# A minibinder for a DUF3467 domain-containing protein

The target was a DUF3467 domain-containing protein from a Deltaproteobacteria bacterium.

Target sequence: MKDEREMREMKVKVKLDDTVAQGMYVNLALVNHSQSEFTIDAMYVQPQQPLATVRARLISSPQHTKRLLVALQENIRRYEERFGPIELSGPDPADLLLQ

Starting binder: MARKRIDRPPTLEEWEELLAEGRRLRAEGDHAGLYRLVADLLADAYRFTMREEFGKDVEPVAVLLGFTPEFAVEWLEAMVRAAR

Modelled complex:
């Protein structure tokens, strides 16, 4: 017995306001957590003043933050497959692995 | 070699030592070391602000997203000027 109910077409609209589409310049990210949430602050360090400004704050659960990390890693793997390895400026590899 | 964690803002003398270290790292071409030095200092400053202004003890990790070696040293120079 088949179900004649048609699958409803999923329509997702993505709205990108012009003010967001221009993006924002940031040159620093700070990541920290509590038991219940991670915070990622995208920041701008001014070159001539002792001031660093939080331009955007992302807050997510520990589980979803870990999923974001996995998605970034997968996207980087695809980039490197196509364009070659991304060379990081020579920090101690052990320090990078601890992240 | 891991950088020593600080629990209060550096003094002028300490900022001058940090600037000298940053200049040495740039001169030696150790850009990763220079970036780590600056990232750790920015993480410290963030931690102090969160504690003092928001009453939160945090352990941040800082990632520089677009520093050049020259910008990193310029930032250290600005911190020395501000400490005077």
């Amino acid at each position: 017995m088949k179900d004649e109910r048609e699958m409803r077409e999923m329509k997702v609209k993505v709205k990108l306001d012009d003010t967001v589409a221009q993006g924002m310049y940031v040159n620093l990210a700070l990541v920290n957590h509590s038991q219940s949430e991670f915070t990622i602050d995208a920041m701008y360090v001014q070159p001539q003043q002792p001031l660093a400004t939080v331009r955007a704050r992302l807050i997510s659960s520990p589980q979803h933050t870990k999923r974001l990390l996995v998605a970034l890693q997968e996207n980087i793997r695809r980039y490197e497959e196509r364009f070659g390895p991304i060379e990081l400026s020579g920090p101690d590899p052990a320090d990078l692995l601890l992240q | 070699m891991a950088r020593k964690r600080i629990d209060r803002p550096p003094t002028l003398e300490e900022w001058e030592e940090l600037l000298a270290e940053g200049r040495r790292l740039r001169a030696e071409g150790d850009h990763a070391g220079l970036y780590r030095l600056v990232a750790d200092l920015l993480a410290d400053a963030y931690r102090f602000t969160m504690r003092e202004e928001f009453g939160k003890d945090v352990e941040p990790v800082a990632v520089l997203l677009g520093f050049t070696p020259e910008f990193a040293v310029e930032w250290l120079e600005a911190m020395v000027r501000a400490a005077r």

Every structure here, and every gain, loss or tie, was estimated by computation rather than measured.

## The binder's loops and third helix

The first trial made the replacement K56E in a binder loop, where Lys56 had no lasting contact with the target. Computed binding was essentially unchanged. Glu56 made no steady contact either, which probably explains why reversing the charge mattered so little. The starting binder remained the parent sequence, the best design so far and the basis for the next trial.

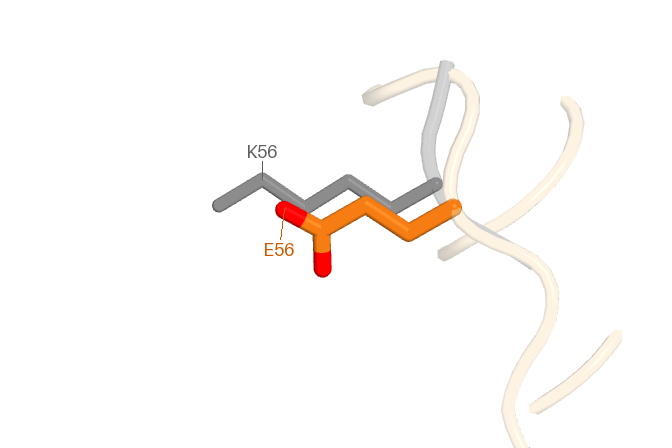
K56E, with the old side chain gray and the new one orange; target residues, blue in these close-ups, are too distant to be drawn here. Only one of the repeated predictions is pictured each time, with dashes for its possible hydrogen bonds; the description keeps to bonds found in a majority of the models.

F67I changed a loop phenylalanine that rested against the target's Asn27 and Val45. The variant scored below the parent sequence. Ile67 only grazed Asn27 and lost Val45, suggesting that the shorter, branched side chain could not span the same gap.

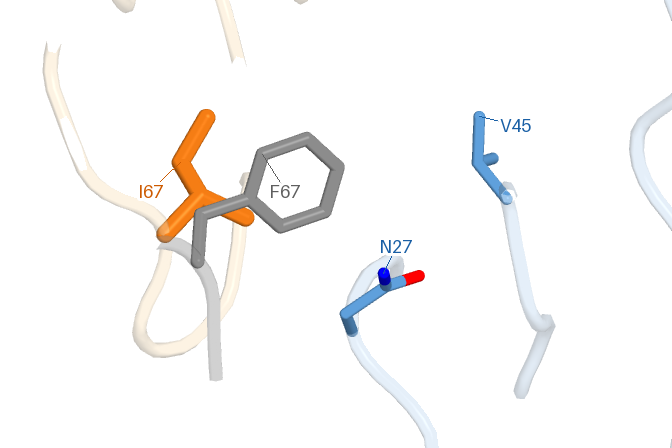
F67I with target Asn27 and Val45.

Trial 3 combined V58A, A78L and R81E. Loop residue Val58 had leaned on target Asn32. In helix 3, Ala78 had skimmed the target's Pro47, Gln48 and Gln49, while Arg81 hydrogen-bonded to Gln48. The modelled interface improved, and all three replacements entered the parent sequence. Leu78 settled against Gln48 and Gln49, Ala58 hardly reached Asn32, and Glu81 made no steady contact. Leucine's extra nonpolar surface may have outweighed the lost hydrogen bonds to Gln48 from binder Arg81 and Glu74, though no replacement was tested alone.

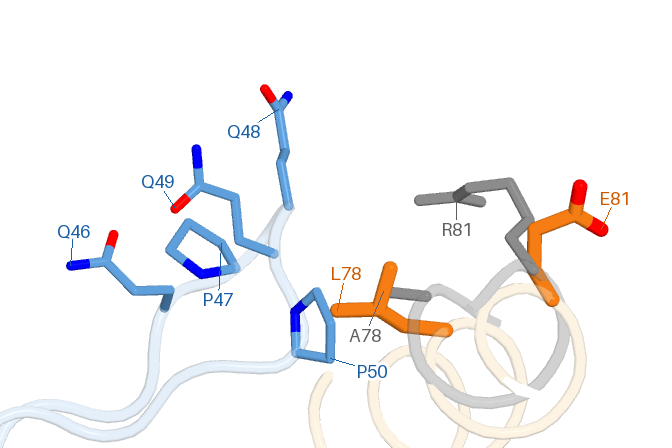
A78L and R81E beside the target loop from Gln46 to Pro50.

Next came I6W, F71Q and L78A. Ile6 lay off the interface, Phe71 touched target Pro47, and Leu78 covered Gln48 and Gln49. Computed binding went down sharply. Trp6 stayed out of contact and Gln71 and Ala78 kept the same partners, but binder Tyr46 stopped pressing against the target's Asp41 and Met43. Losing nonpolar bulk from helix 3 may have shifted the fit.

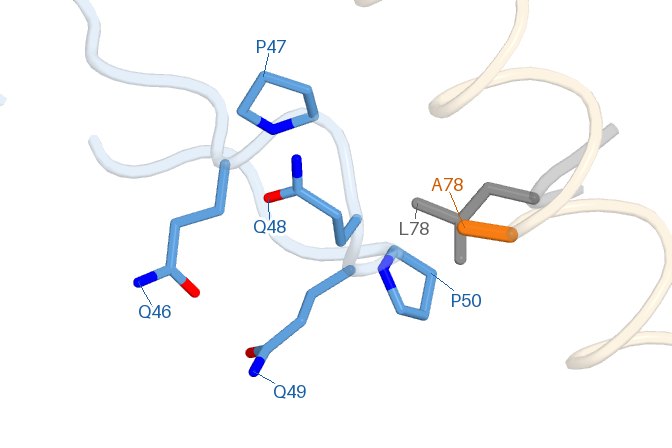
L78A with target residues Gln46 to Pro50.

## Helix 2 and the flanking contacts

Trial 5 tested R36K in helix 2, where arginine just brushed the target's Leu98. This variant was superior by the score and became the parent sequence. Lys36 had no steady target contact, so its own interactions did not explain the gain. Elsewhere, binder Glu53 formed a salt bridge with target Arg57, Phe54 met target Thr39, and Pro60 moved from target Leu30 to Asn32. The benefit may have come indirectly from this repositioning.

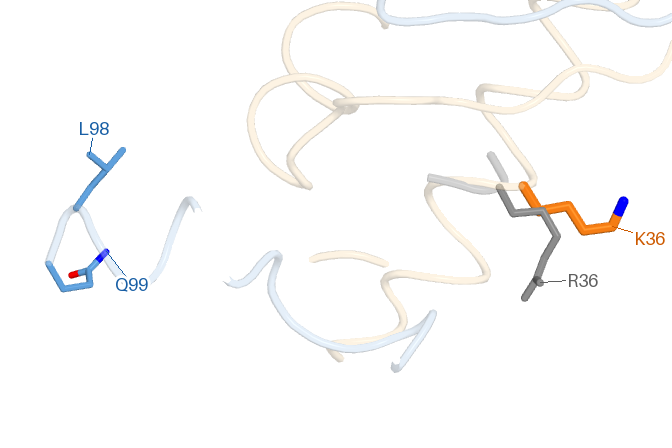
R36K near target Leu98 and Gln99.

L78N put an amide in place of the leucine lying on target Gln48 and Gln49. The modelled interface deteriorated badly. Asn78 hydrogen-bonded to the backbone of Pro47 and still touched Gln48, but the binder's new Glu53 salt bridge and Phe54 contact with Thr39 vanished. A hydrogen bond was apparently poor compensation for leucine's fit, perhaps because burying an amide means stripping away its water.

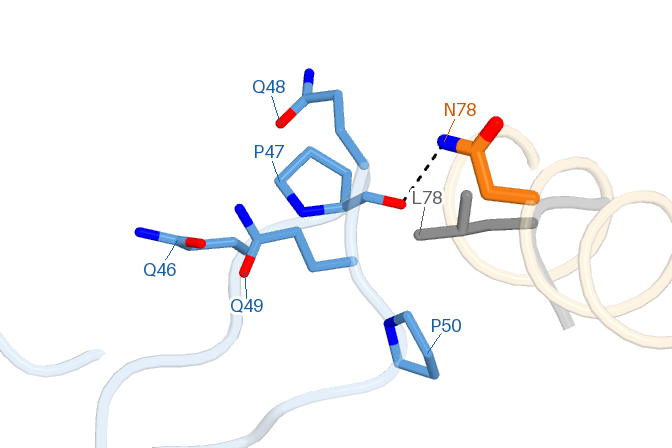
L78N and the target's Gln46 to Pro50 loop.

Trial 7 brought together Y46Q, F54N and P60N. Binder Tyr46 had covered the target's Leu30, Asp41 and Met43 and hydrogen-bonded to Asp41. Phe54 had touched Asn32 and Thr39, and Pro60 had touched Asn32. The design scored far below the parent sequence. No reliable binding position emerged, plausibly because rings covering the target's strands had all become flexible, polar side chains.

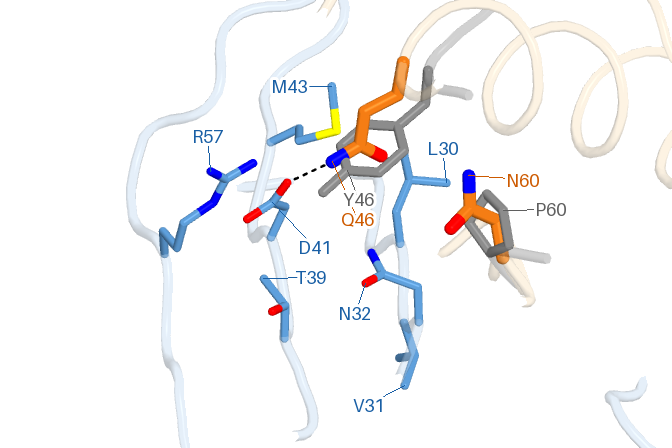
Y46Q and P60N with target Leu30, Asn32, Asp41, Met43 and nearby residues.

L42R, A58L and L65A followed. Leu42 had sat against target Leu28 and Val45, and Ala58 at the fringe of Asn32. Leu65 had lain along Asn27, Leu28 and Ala29, with a backbone hydrogen bond to Asn27. Computed binding went down steeply, and the binder could not be placed with confidence. A charge in a greasy patch and a shortened Leu65 were both likely liabilities, but their effects could not be separated.

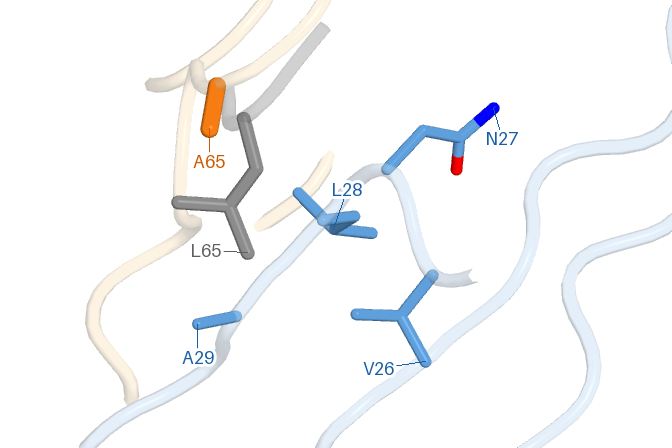
L65A, laid onto the earlier design's pose, with target Val26 to Ala29.

In trial 9, E53Y, F67G and L78F changed the binder residues contacting, respectively, target Arg57, Asn27 and Val45, and Gln48 and Gln49. The result was greatly inferior by the score. Phe78 spread from Pro47 to Pro50, but Tyr53 found no steady partner and Gly67 offered just a backbone hydrogen bond to target Asp95. Binder Tyr46 also lost Asp41 and Met43. Broader contact at one spot apparently could not offset these losses.

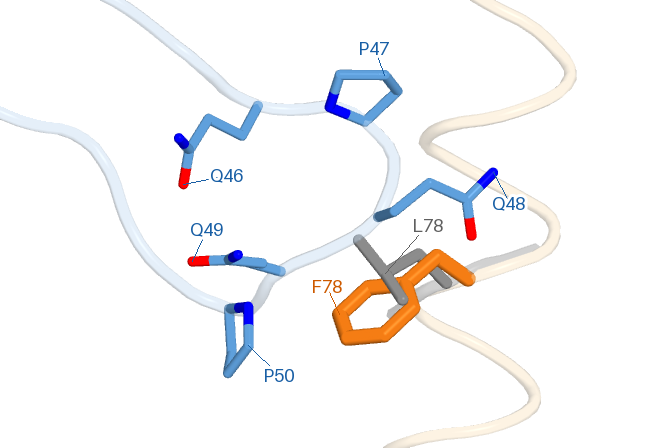
L78F against target Gln46 to Pro50.

## The binder's strand and its neighbors

Trial 10 joined F54D, A62V and F71I. Phe54 had contacted target Asn32 and Thr39, strand residue Ala62 had faced Leu30, and Phe71 had rested on Val45 and Pro47. The variant scored far below the parent sequence. Its placement was too uncertain to read contacts from, though removing aromatic rings on both sides of the strand was a plausible cause.

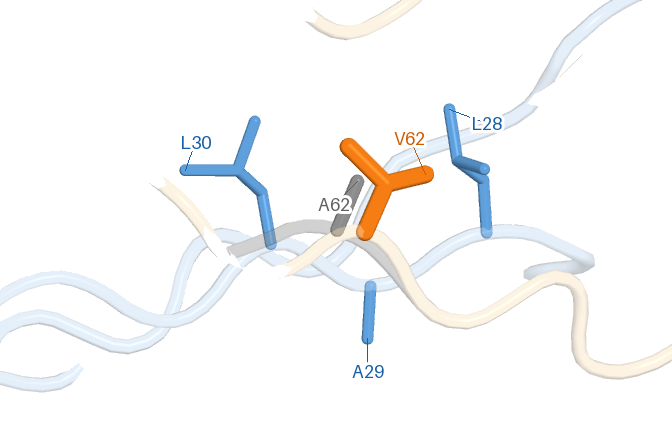
A62V with target Leu28, Ala29 and Leu30.

F54D was then tried alone, again removing the ring from target Asn32 and Thr39. Computed binding went down, though less than with the triple replacement. Asp54 only skirted the target's Ser34 and Gln35, and neighboring Glu53 lost its salt bridge. A short, charged side chain seemed unable to cover the surface that phenylalanine had.

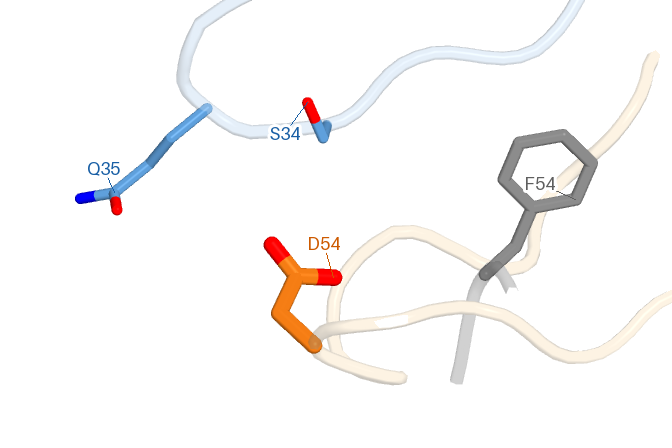
F54D with target Ser34 and Gln35, the old binder laid onto the new pose.

Trial 12 made A43L, P60Y and V61S. Ala43 had been in marginal contact with target Leu30, Pro60 had touched Asn32, and Val61 had paired its backbone with Val31. The modelled interface deteriorated. Leu43 now pressed on Leu30 and the other two kept their partners, yet the binder's Glu53, Phe54 and Phe71 lost Arg57, Thr39 and Val45, respectively. Added bulk may have nudged the binder aside, and serine also favors strands less than valine does.

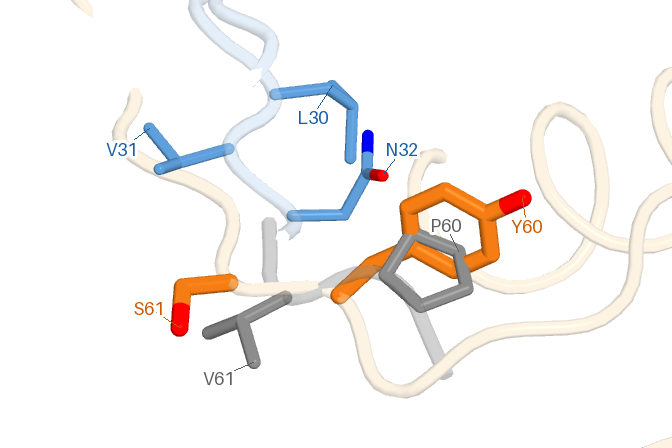
V61S and P60Y beside target Leu30, Val31 and Asn32.

E53L replaced the helix 2 glutamate that paired with target Arg57. It proved inferior by the score. Leu53 made no steady contact, and binder Phe54 slipped off Thr39. The salt bridge probably helped hold this part of the helix in position.

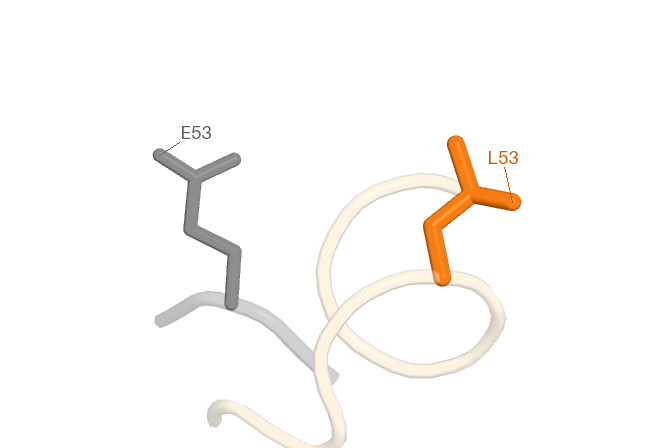
E53L, with the old binder laid onto the new pose and no target residue near enough to draw.

Y46L, E59D and A62I came together in trial 14. Tyr46 had spanned target Leu30, Asp41 and Met43, Glu59 had lightly touched Val31 and Asn32, and Ala62 had sat against Leu30. Computed binding went down a long way, leaving no trustworthy model of the complex. Leucine cannot supply tyrosine's hydrogen bond to Asp41, and isoleucine may have crowded the strand, but neither explanation was tested separately.

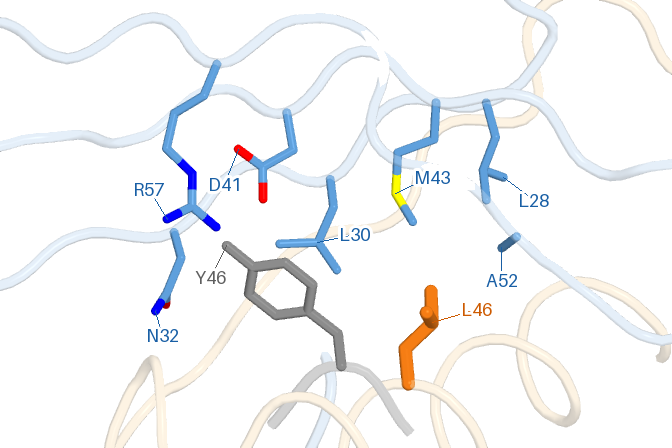
Y46L with surrounding target residues, including Leu30, Asp41 and Met43.

## Around the target's Asn27 and Val45

Trial 15 combined A2R, F54Y and F67M. Ala2 was away from the interface, Phe54 touched target Asn32 and Thr39, and Phe67 touched Asn27 and Val45. The design scored far below the parent sequence. Arg2 made no steady contact, and Met67 retained both partners. Tyr54, however, came off the target, and the Glu53 salt bridge broke. The added hydroxyl may have fitted poorly, although the other replacements could have contributed.

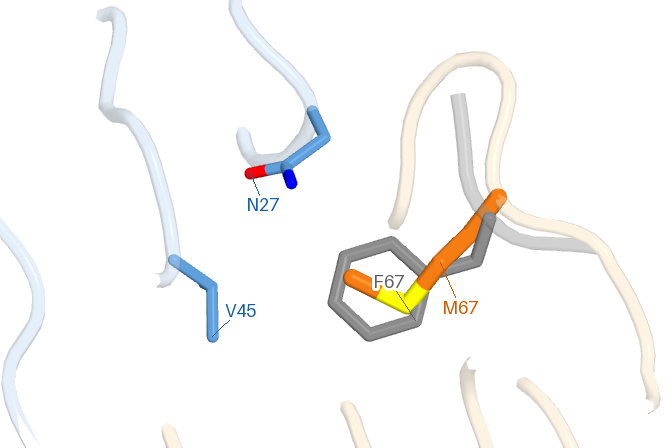
F67M with target Asn27 and Val45, the old binder laid onto the new pose.

A58D, L65M and G66A all fell in binder loops. Ala58 had grazed target Asn32, Leu65 had lined Asn27 to Ala29, and Gly66 had brushed Tyr25 and Asn27. The modelled interface deteriorated severely. Each new residue nonetheless added contact: Asp58 hydrogen-bonded to Asn32, Met65 extended to Val26, and Ala66 leaned on Asn27. Meanwhile, binder Glu53 lost Arg57 and Phe54 lost Thr39, so the local gains may have come at the expense of the overall fit.

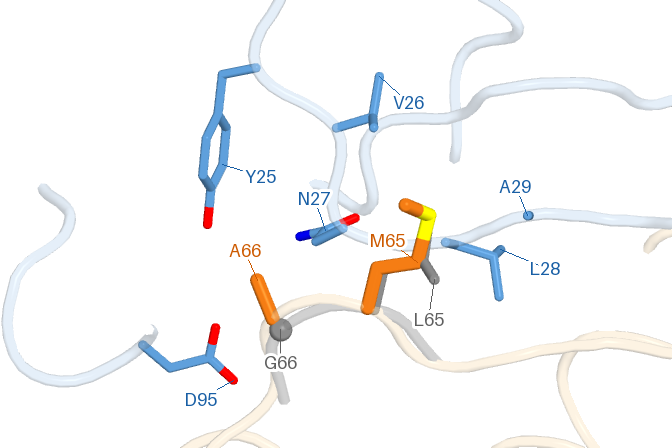
L65M and G66A with target Tyr25 to Ala29 and Asp95.

Trial 17 introduced A62V, L64F and F67Y. Ala62 had met target Leu30, Leu64 had scarcely reached Asn27 and Leu28, and Phe67 had bridged Asn27 and Val45. By the score, the variant was much inferior. Val62 and Phe64 both engaged Leu28, but Tyr67 moved to target Gly90 and binder Leu42 lost Val45. The larger side chains seemed to pull the binder away from that valine.

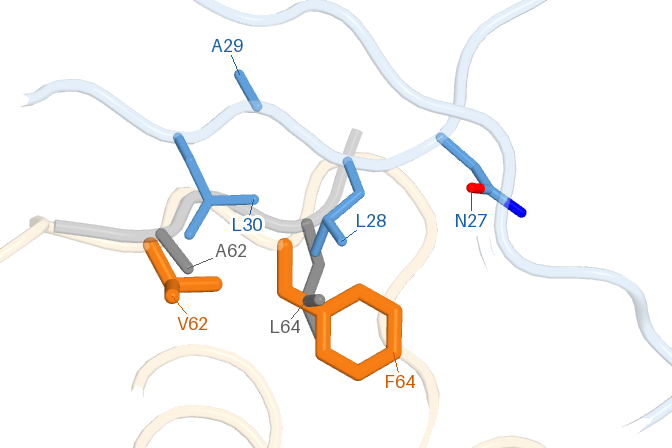
A62V and L64F beside target Asn27 to Leu30.

F67L, on its own, changed the ring lying against target Asn27 and Val45. Computed binding went down sharply. Leu67 kept Asn27 but missed Val45, as isoleucine had, and the binder's Glu53 salt bridge disappeared. Being hydrophobic was apparently not enough here without phenylalanine's reach and flat shape.

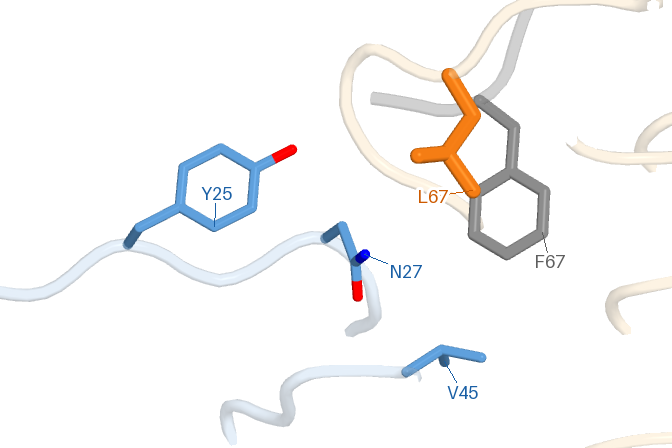
F67L with target Tyr25, Asn27 and Val45.

F71L altered the helix 3 phenylalanine resting on target Val45 and Pro47. It scored below the parent sequence. Leu71 held no steady contact, probably because it was too short to reach that surface.

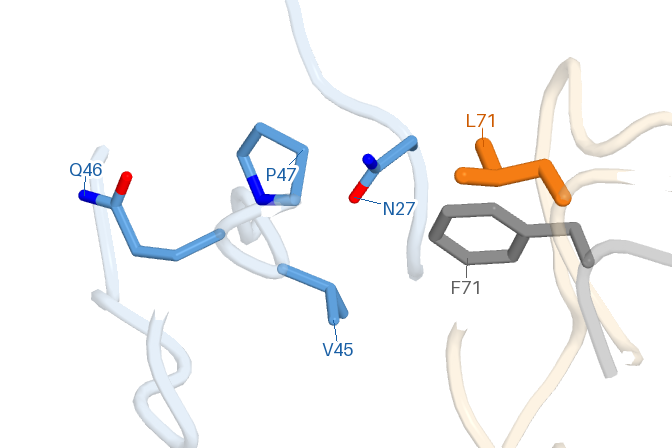
F71L with target Asn27, Val45, Gln46 and Pro47.

## What this target wants

The best design came from trial 5 and carried R36K, V58A, A78L and R81E. It scored above the starting binder, and its interface was predicted with confidence.

Final binder: MARKRIDRPPTLEEWEELLAEGRRLRAEGDHAGLYKLVADLLADAYRFTMREEFGKDAEPVAVLLGFTPEFAVEWLELMVEAAR

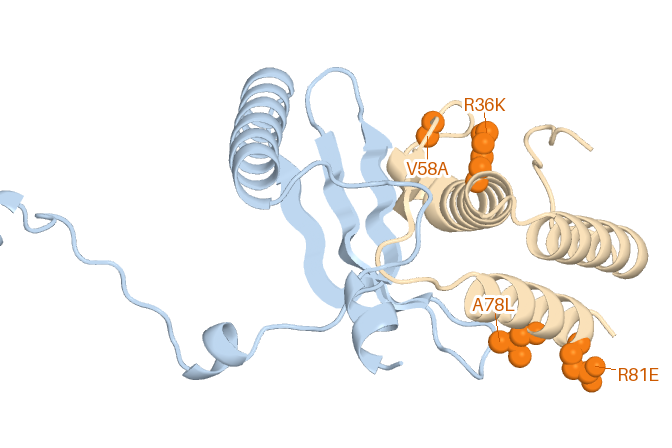
The whole final complex, with the target pale blue, the binder pale orange and side chains that differ from the start as orange spheres.

The predictions favor a binder that pairs its backbone with the target's strand, using Val61, Val63 and Leu65 opposite target Val31, Ala29 and Asn27. Nonpolar side chains surround that pairing: Leu42 and Leu65 against target Leu28, a small Ala62 against Leu30, and Tyr46 across Leu30 and Met43 with a hydrogen bond to Asp41. These preferences are tentative, since those positions were changed only in combinations or not at all.

Single replacements give firmer support to phenylalanine at binder position 54 for the target's Asn32 and Thr39, at 67 for Asn27 and Val45, and at 71 for Val45 and Pro47. They also favor glutamate at 53 opposite target Arg57, and leucine at 78 against Gln48 and Gln49, near where binder Met79 and Ala82 meet Pro50. Lys36 was preferred to arginine without steadily touching the target.

The models argue against shrinking the contacting rings, making position 54 or 78 polar, or removing the charge at 53. They also discourage adding bulk or hydrogen bonds in one place when doing so displaces contacts elsewhere.